An arginine on a helix of thymidylate kinase offers a binder two kinds of chemistry: a positively charged tip and a long hydrocarbon stem. Around it lies a mixture of nonpolar and charged side chains, and this site is the target of a 63-residue helical minibinder. Every structure and binding outcome described here comes from computational prediction, with no experimental measurement behind it.

Target sequence: MYVVFEGIDCVGKSTQISLLKEIYKDAIFTLEPGGTELGKHLREILLNKTHPINKRAELLLFLADRAQHFEEILKTNQNKLIISDRSFISGMAYAKDFENDLLFALNSFALENFFPQKIIFLKGDANLIQERLSQKELDSIEKRGIEYFLSVQDKLEKVLHFLKEKISVEILTLDAKESKEKLHQQIKEFLQ

Starting binder sequence: STAKREGETMEQFAERIMRKARELLPPGSPELERLIAVADRAAAQGDEDSLMVLMGYLLYVEQ

Predicted structure:
């Protein structure tokens, strides 16, 4: 069963995945991008650029990483529970310059149509992110950073809405303000 | 991504943020000075979430 965690940074995805690792000892825990040897090299190119990379070239490099990750990690473990920290869904949400129909077609090719059966989406808000910061008072820089996180969350939600009409998938949307234990229990119940 | 990289220390993450800030913000600007001060303080306090929010700001500026 291919399961993915989606959500912006600062909403507690890593905490929830760590809790599942204590229970599902035989499950495959993976991440994107950079989950393979080729993926590590591609991530190095994408993150440590020595010169500008065209937006289409950047997309194609992320898709190359995804295709290799499918072949080495997803395809070979289809008989197991696979829990991924991010997926092609994050890839679609961050690829702001391209339409969802195009991104879906390209990711369908890269994944050989092997899509997640279950999506766990942790949704936050501005107050949640602000409470995680050690500072009581935010300046304009921190406020704009939070606005960026919320804009990415809106993109993730739009991609999830788009995908409900394109693939057969179960989506659990969780309020990241809920307690760690309550979120963990809801996730366990959803994975049953 | 706004996340700290695997194997990266808090100090290395803050330094990466400050390098990106110097590429995107005018030298000597109040915004750059404030960002550097926040990054230094966040790294010293182990406040990874604050560093991620600063990276979010820089990605907002870059787009």
């Amino acid at each position: 069963m291919y399961v993915v965690f989606e959500g912006i940074d600062c909403v507690g995805k890593s905490t929830q995945i760590s809790l599942l690792k204590e229970i599902y000892k035989d499950a495959i825990f993976t991440l994107e991008p950079g989950g393979t040897e080729l993926g590590k090299h591609l991530r190095e190119i994408l993150l440590n650029k020595t010169h500008p990379i065209n937006k289409r070239a950047e997309l194609l490099l992320f898709l190359a990483d995804r295709a290799q990750h499918f072949e080495e990690i997803l395809k070979t473990n289809q008989n197991k529970l696979i829990i991924s920290d991010r997926s092609f869904i994050s890839g679609m949400a961050y690829a702001k310059d391209f339409e969802n129909d195009l991104l879906f077609a390209l990711n369908s090719f890269a994944l050989e149509n092997f899509f997640p059966q279950k999506i766990i989406f942790l949704k936050g808000d501005a107050n949640l992110i602000q409470e995680r910061l050690s500072q009581k008072e935010l300046d304009s820089i921190e406020k704009r950073g939070i606005e960026y996180f919320l804009s990415v969350q809106d993109k993730l939600e739009k991609v999830l809405h788009f995908l409900k009409e394109k693939i057969s998938v179960e989506i659990l949307t969780l309020d990241a303000k809920e307690s760690k234990e309550k979120l963990h229990q809801q996730i366990k119940e959803f994975l049953q | 991504s706004t996340a700290k990289r695997e194997g990266e220390t808090m100090e290395q993450f803050a330094e990466r943020i400050m390098r990106k800030a110097r590429e995107l913000l005018p030298p000597g600007s109040p915004e750059l000075e404030r960002l550097i001060a926040v990054a230094d303080r966040a790294a010293a306090q182990g406040d990874e979430d604050s560093l991620m929010v600063l990276m979010g700001y820089l990605l907002y500026v870059e787009q």

Each trial mutates the best design so far, called the incumbent, and is judged against it. Mutations are always in the binder.

## Trial 1: L35I

Leu35, on the binder's second helix, only grazes the target's Ile141. What L35I does, in the prediction, is reduce binding.

The variant cannot be placed reliably on the target, so there are no new contacts to explain the loss. Isoleucine is the same size as leucine but branches closer to the backbone, which may suit this helix less well. The starting design remains the incumbent.

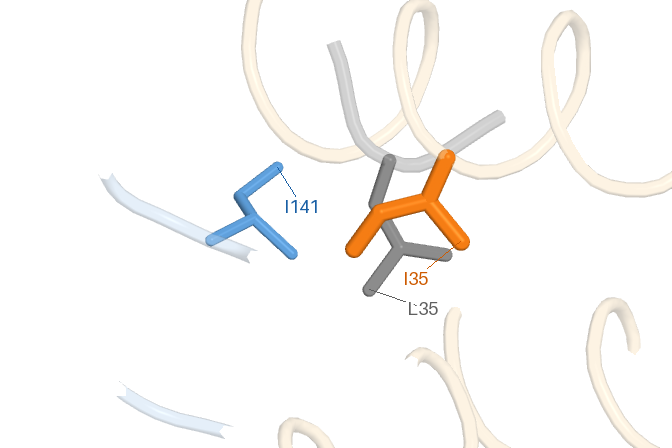
L35I beside target Ile141, with the old side chain in gray, the new one in orange and the target in blue. The close-ups each come from a single predicted structure, whose polar contacts are dashed; only those that persist from model to model count as bonds in the text.

## Trial 2: R41F+Q63E

Binder Arg41, on helix 2, lightly touches target Gln135, while Gln63, the binder's last residue, hydrogen-bonds to target Lys96. After R41F+Q63E, the binder is predicted to hold the target more loosely than the incumbent does.

Its position on the target becomes uncertain. A glutamate could in principle pair with the lysine, and a phenylalanine may be poorly suited to a spot beside a polar glutamine, but the trial cannot separate their effects. Neither mutation is kept.

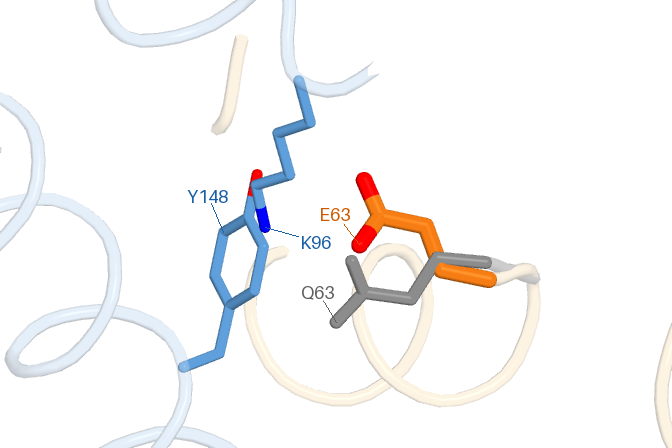
Q63E near target Lys96 and Tyr148, with the variant laid onto the earlier design's pose.

## Trial 3: V53T

Val53, on binder helix 3, nestles among the target's Leu133, Glu142, Gly145 and Phe149. The V53T variant is expected to bind far less strongly.

No dependable model of the complex emerges. Threonine has nearly the shape of valine, with a hydroxyl in place of a methyl group. The likely problem is that burying this hydroxyl in a mostly nonpolar hollow strips it of water without supplying a new partner. Val53 stays.

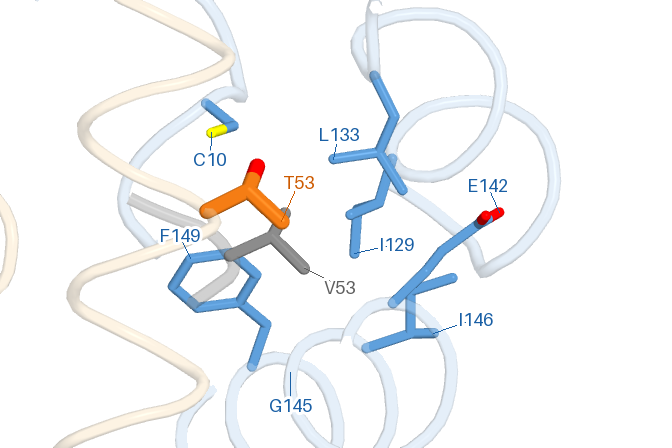
V53T among target residues including Leu133, Glu142, Gly145 and Phe149.

## Trial 4: D49L

Asp49, early in binder helix 3, rests against target Cys10 and Arg132 and forms a salt bridge with the arginine. What D49L does is boost predicted binding.

Leu49 lies against target Arg132 and Leu133. The salt bridge is gone, as are hydrogen bonds from binder Gln45 and Asp47 to target Ser134, while binder Thr2 gains contact with target Tyr148. Covering the arginine's stem and the neighboring leucine may be worth more than a charge pair that must compete with water. D49L is carried forward.

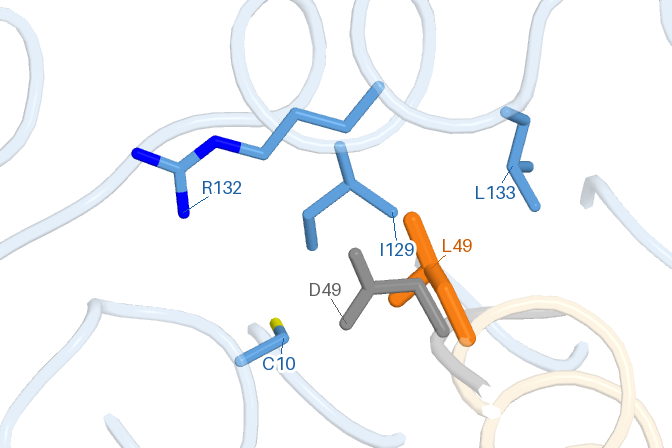
D49L with target Cys10, Ile129, Arg132 and Leu133.

## Trial 5: S50M+Y60D

Both positions lie on binder helix 3. Ser50 just brushes target Leu133, and Tyr60 leans on target Arg144. After S50M+Y60D, the modelled binder holds on more tightly than the incumbent does.

Met50 reaches the target's Leu133, Gln135 and Glu142. Asp60 forms a salt bridge with target Arg144 and also touches target Tyr148. The methionine plausibly fills space that serine leaves empty, and the aspartate complements a positive charge, so either or both could be responsible. The pair joins D49L in the incumbent.

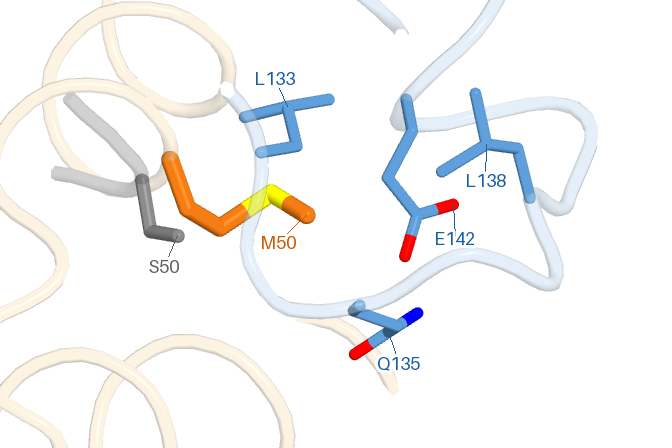
S50M with target Leu133, Gln135, Leu138 and Glu142.

## Trial 6: Y57V

Tyr57, on binder helix 3, lies against the target's Ile141 and Arg144. The Y57V variant is predicted to bind much less strongly.

Val57 still touches both residues, but contacts disappear elsewhere, including one between binder Val53 and target Ile146 and a hydrogen bond from binder Arg41 to target Gln135. A small branched side chain probably cannot cover the surface that a broad ring does, even when it has the same neighbors. Tyr57 is retained.

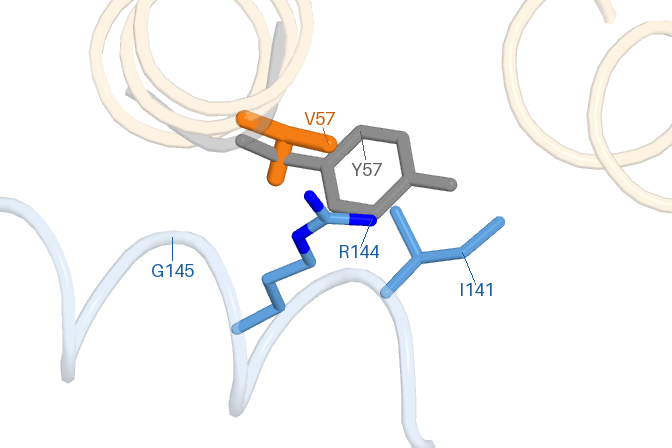
Y57V with target Ile141, Arg144 and Gly145.

## Trial 7: A3Y

Ala3, in the binder's N-terminal loop, makes only glancing contact with target Asp9. The computed effect of A3Y is to reduce binding.

Tyr3 both presses against Asp9 and hydrogen-bonds to it, so the contacts do not explain the result. Holding a large side chain still on a flexible loop may cost more than these interactions return. The mutation is dropped.

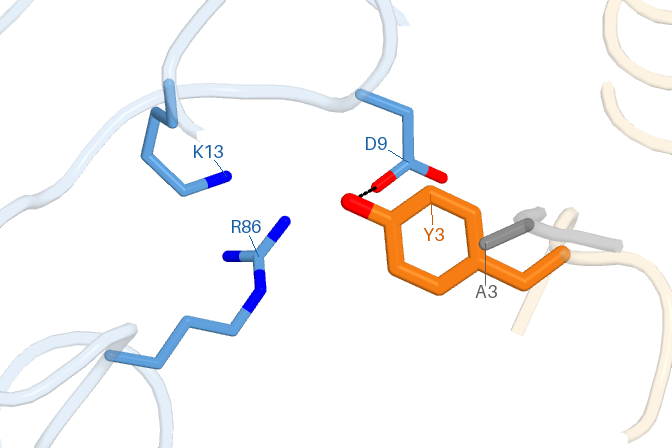
A3Y with target Asp9, Lys13 and Arg86.

## Trial 8: R5K+M50G

Arg5, in the same binder loop, touches target Leu47, while binder Met50 spans target Leu133, Gln135 and Glu142. After R5K+M50G, the binder is expected to hold on far more loosely than the incumbent does.

Lys5 scarcely reaches Leu47, and Gly50 keeps only a trace of contact with Leu133. Other losses include a salt bridge from binder Arg34 to target Glu142. Glycine is the natural suspect, since it removes a side chain and tends to destabilize helices, but the lysine may contribute too. The incumbent is unchanged.

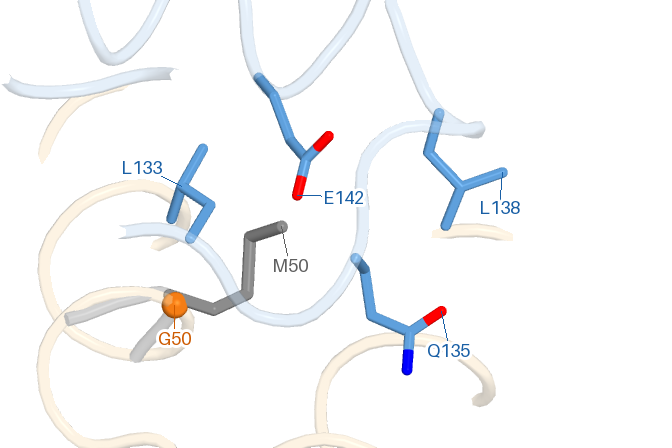
M50G with target Leu133, Gln135, Leu138 and Glu142.

## Trial 9: V38K

Val38, on binder helix 2, sits just within reach of target Gln135 and Glu142. The V38K variant is predicted to bind more strongly.

Lys38 forms salt bridges with the target's Asp139 and Glu142, and its chain runs along the target's Ile141 and Glu142. Binder Arg34 gives up its contacts with those acidic residues, and binder Arg41 loses its hydrogen bond to Gln135. Lysine seems to repay these losses by supplying both the length to cross the gap and a charge that suits the far side. V38K enters the incumbent.

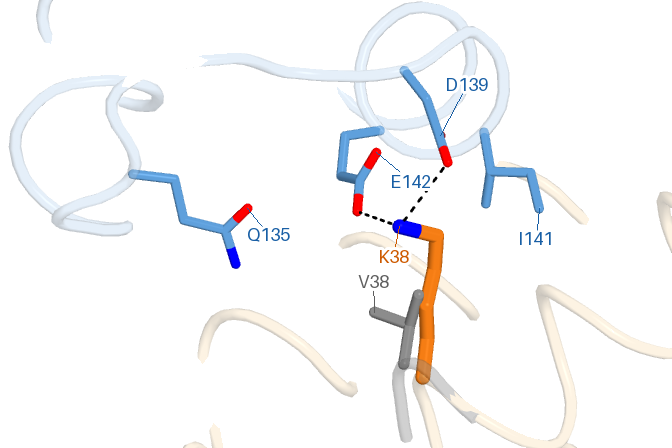
V38K with target Gln135, Asp139, Ile141 and Glu142.

## Trial 10: V53A

In the incumbent, binder Val53 fills the hollow formed by target Leu133, Glu142, Gly145 and Phe149. What V53A does, as modelled, is reduce binding.

Ala53 only skims Gly145 and Phe149, presumably leaving a gap. The penalty is milder than that of V53T, although the two are measured against different incumbents in the predictions. Together they suggest that this hollow tolerates underfilling better than it tolerates a polar group. Val53 stays.

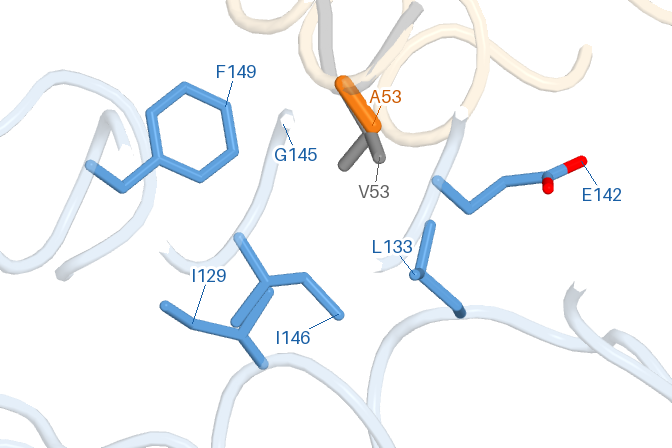
V53A among target residues including Leu133, Glu142, Gly145 and Phe149.

## Trial 11: L59N+D60Y

Near the end of binder helix 3, Leu59 and Asp60 both touch target Tyr148, and Asp60 pairs with target Arg144. After L59N+D60Y, the binder is predicted to hold on about as tightly as the incumbent does.

Asn59 keeps the contact with Tyr148, while Tyr60 rests on Arg144 and hydrogen-bonds to it. This end of the helix appears to accept different chemistries, unless the two mutations cancel each other. The result also hints that Met50 matters more than Asp60 in trial 5. The incumbent keeps Leu59 and Asp60.

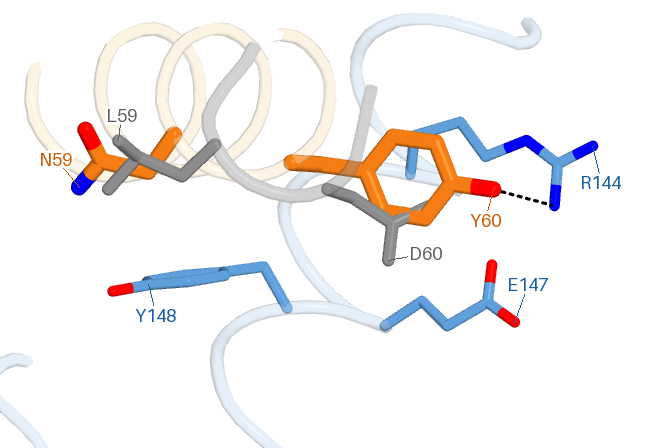
L59N+D60Y with target Arg144, Glu147 and Tyr148.

## Trial 12: Y57I

Binder Tyr57 contacts target Arg144 and Ile141, now sharing the latter with binder Lys38. The Y57I variant is computed to bind far less strongly.

Ile57 touches both residues as well as target Gly145, but binder Lys38 and Val53 lose their close packing with target Glu142. As with valine, being nonpolar is apparently not enough. The flat ring may help seat the neighboring side chains in a way that a branched chain cannot. Y57I is set aside.

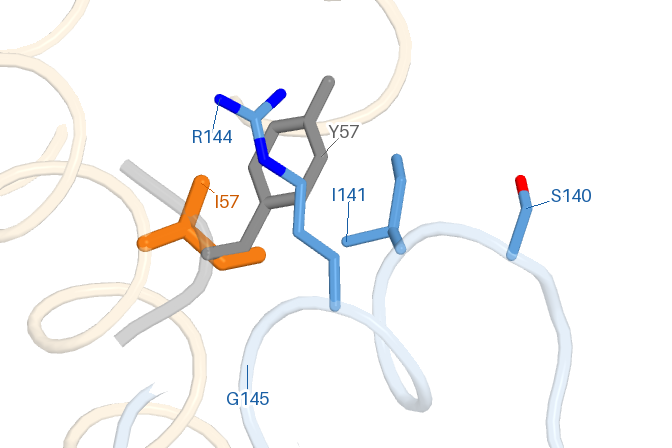
Y57I with target Ser140, Ile141, Arg144 and Gly145.

## Trial 13: Q63D

Gln63, at the binder's C-terminus, hydrogen-bonds to target Lys96. What Q63D does, basically, is leave predicted binding as it was.

Asp63 sits against Lys96 and forms a salt bridge with it. At a chain end that is probably mobile and well hydrated, a charge pair may offer little more than the hydrogen bond it replaces. The incumbent keeps Gln63.

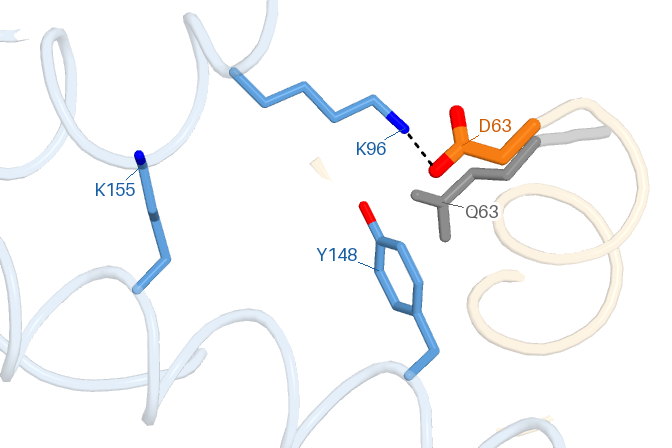
Q63D with target Lys96, Tyr148 and Lys155.

## Trial 14: Y57D

The ring of binder Tyr57 spans target Ile141 and Arg144. After Y57D, the binder's predicted hold is much looser than the incumbent's.

The variant has no reliable bound arrangement. Although aspartate could in principle pair with Arg144, it removes the ring and puts a charge beside nonpolar Ile141. The simplest reading of all three substitutions is that this position needs tyrosine's size and shape. Tyr57 remains.

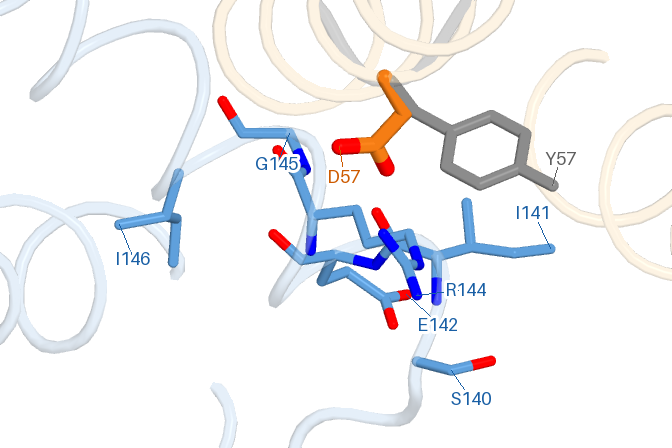
Y57D among target residues including Ile141, Glu142, Arg144 and Gly145.

## Trial 15: R5L

Binder Arg5 hydrogen-bonds to the backbone of target Leu47 and to target Asn48, against which it also rests. The R5L variant is expected to bind about as strongly as the incumbent.

Leu5 loses those bonds and only brushes target Arg43 and Leu47, which suggests that these loop interactions add little. That strengthens the case against glycine in trial 8, though M50G is never tested alone. Arg5 is kept.

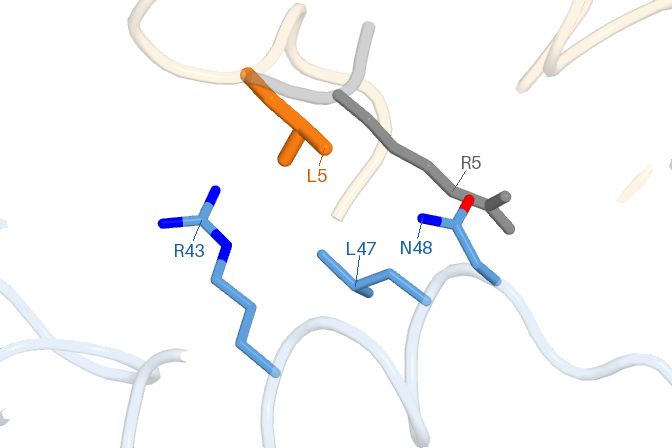
R5L with target Arg43, Leu47 and Asn48.

## The resulting design

The best design overall carries V38K+D49L+S50M+Y60D and is predicted to bind far better than the start, with a confidently modelled interface.

Final binder sequence: STAKREGETMEQFAERIMRKARELLPPGSPELERLIAKADRAAAQGDELMLMVLMGYLLDVEQ

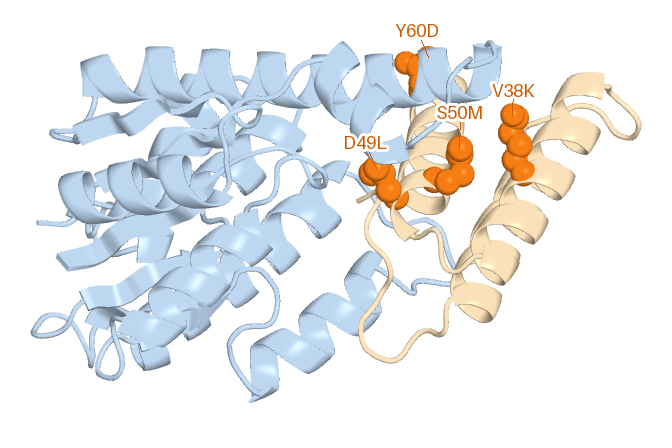
The whole final complex, with the target in pale blue, the binder in pale orange and the side chains that differ from the start as orange spheres.

Against this target, the predictions favor an interface built on binder helix 3. Position 53 calls for a compact nonpolar side chain, with valine the best of those tried in the hollow by target Gly145 and Phe149. Position 57 calls for tyrosine's broad ring across target Ile141 and Arg144. Leucine at 49, and probably methionine at 50, extend this nonpolar face over target Leu133. From helix 2, a long, positively charged side chain at 38 suits target Asp139 and Glu142.

Binder positions 5 and 63, and apparently 59 and 60, allow more freedom, and an added hydrogen bond or salt bridge near the chain ends need not improve predicted binding. The predictions disfavor isoleucine at 35, tyrosine at 3 and probably glycine at 50. Above all, they favor keeping position 53 filled and nonpolar, and avoiding branched aliphatic or acidic replacements for the ring at 57.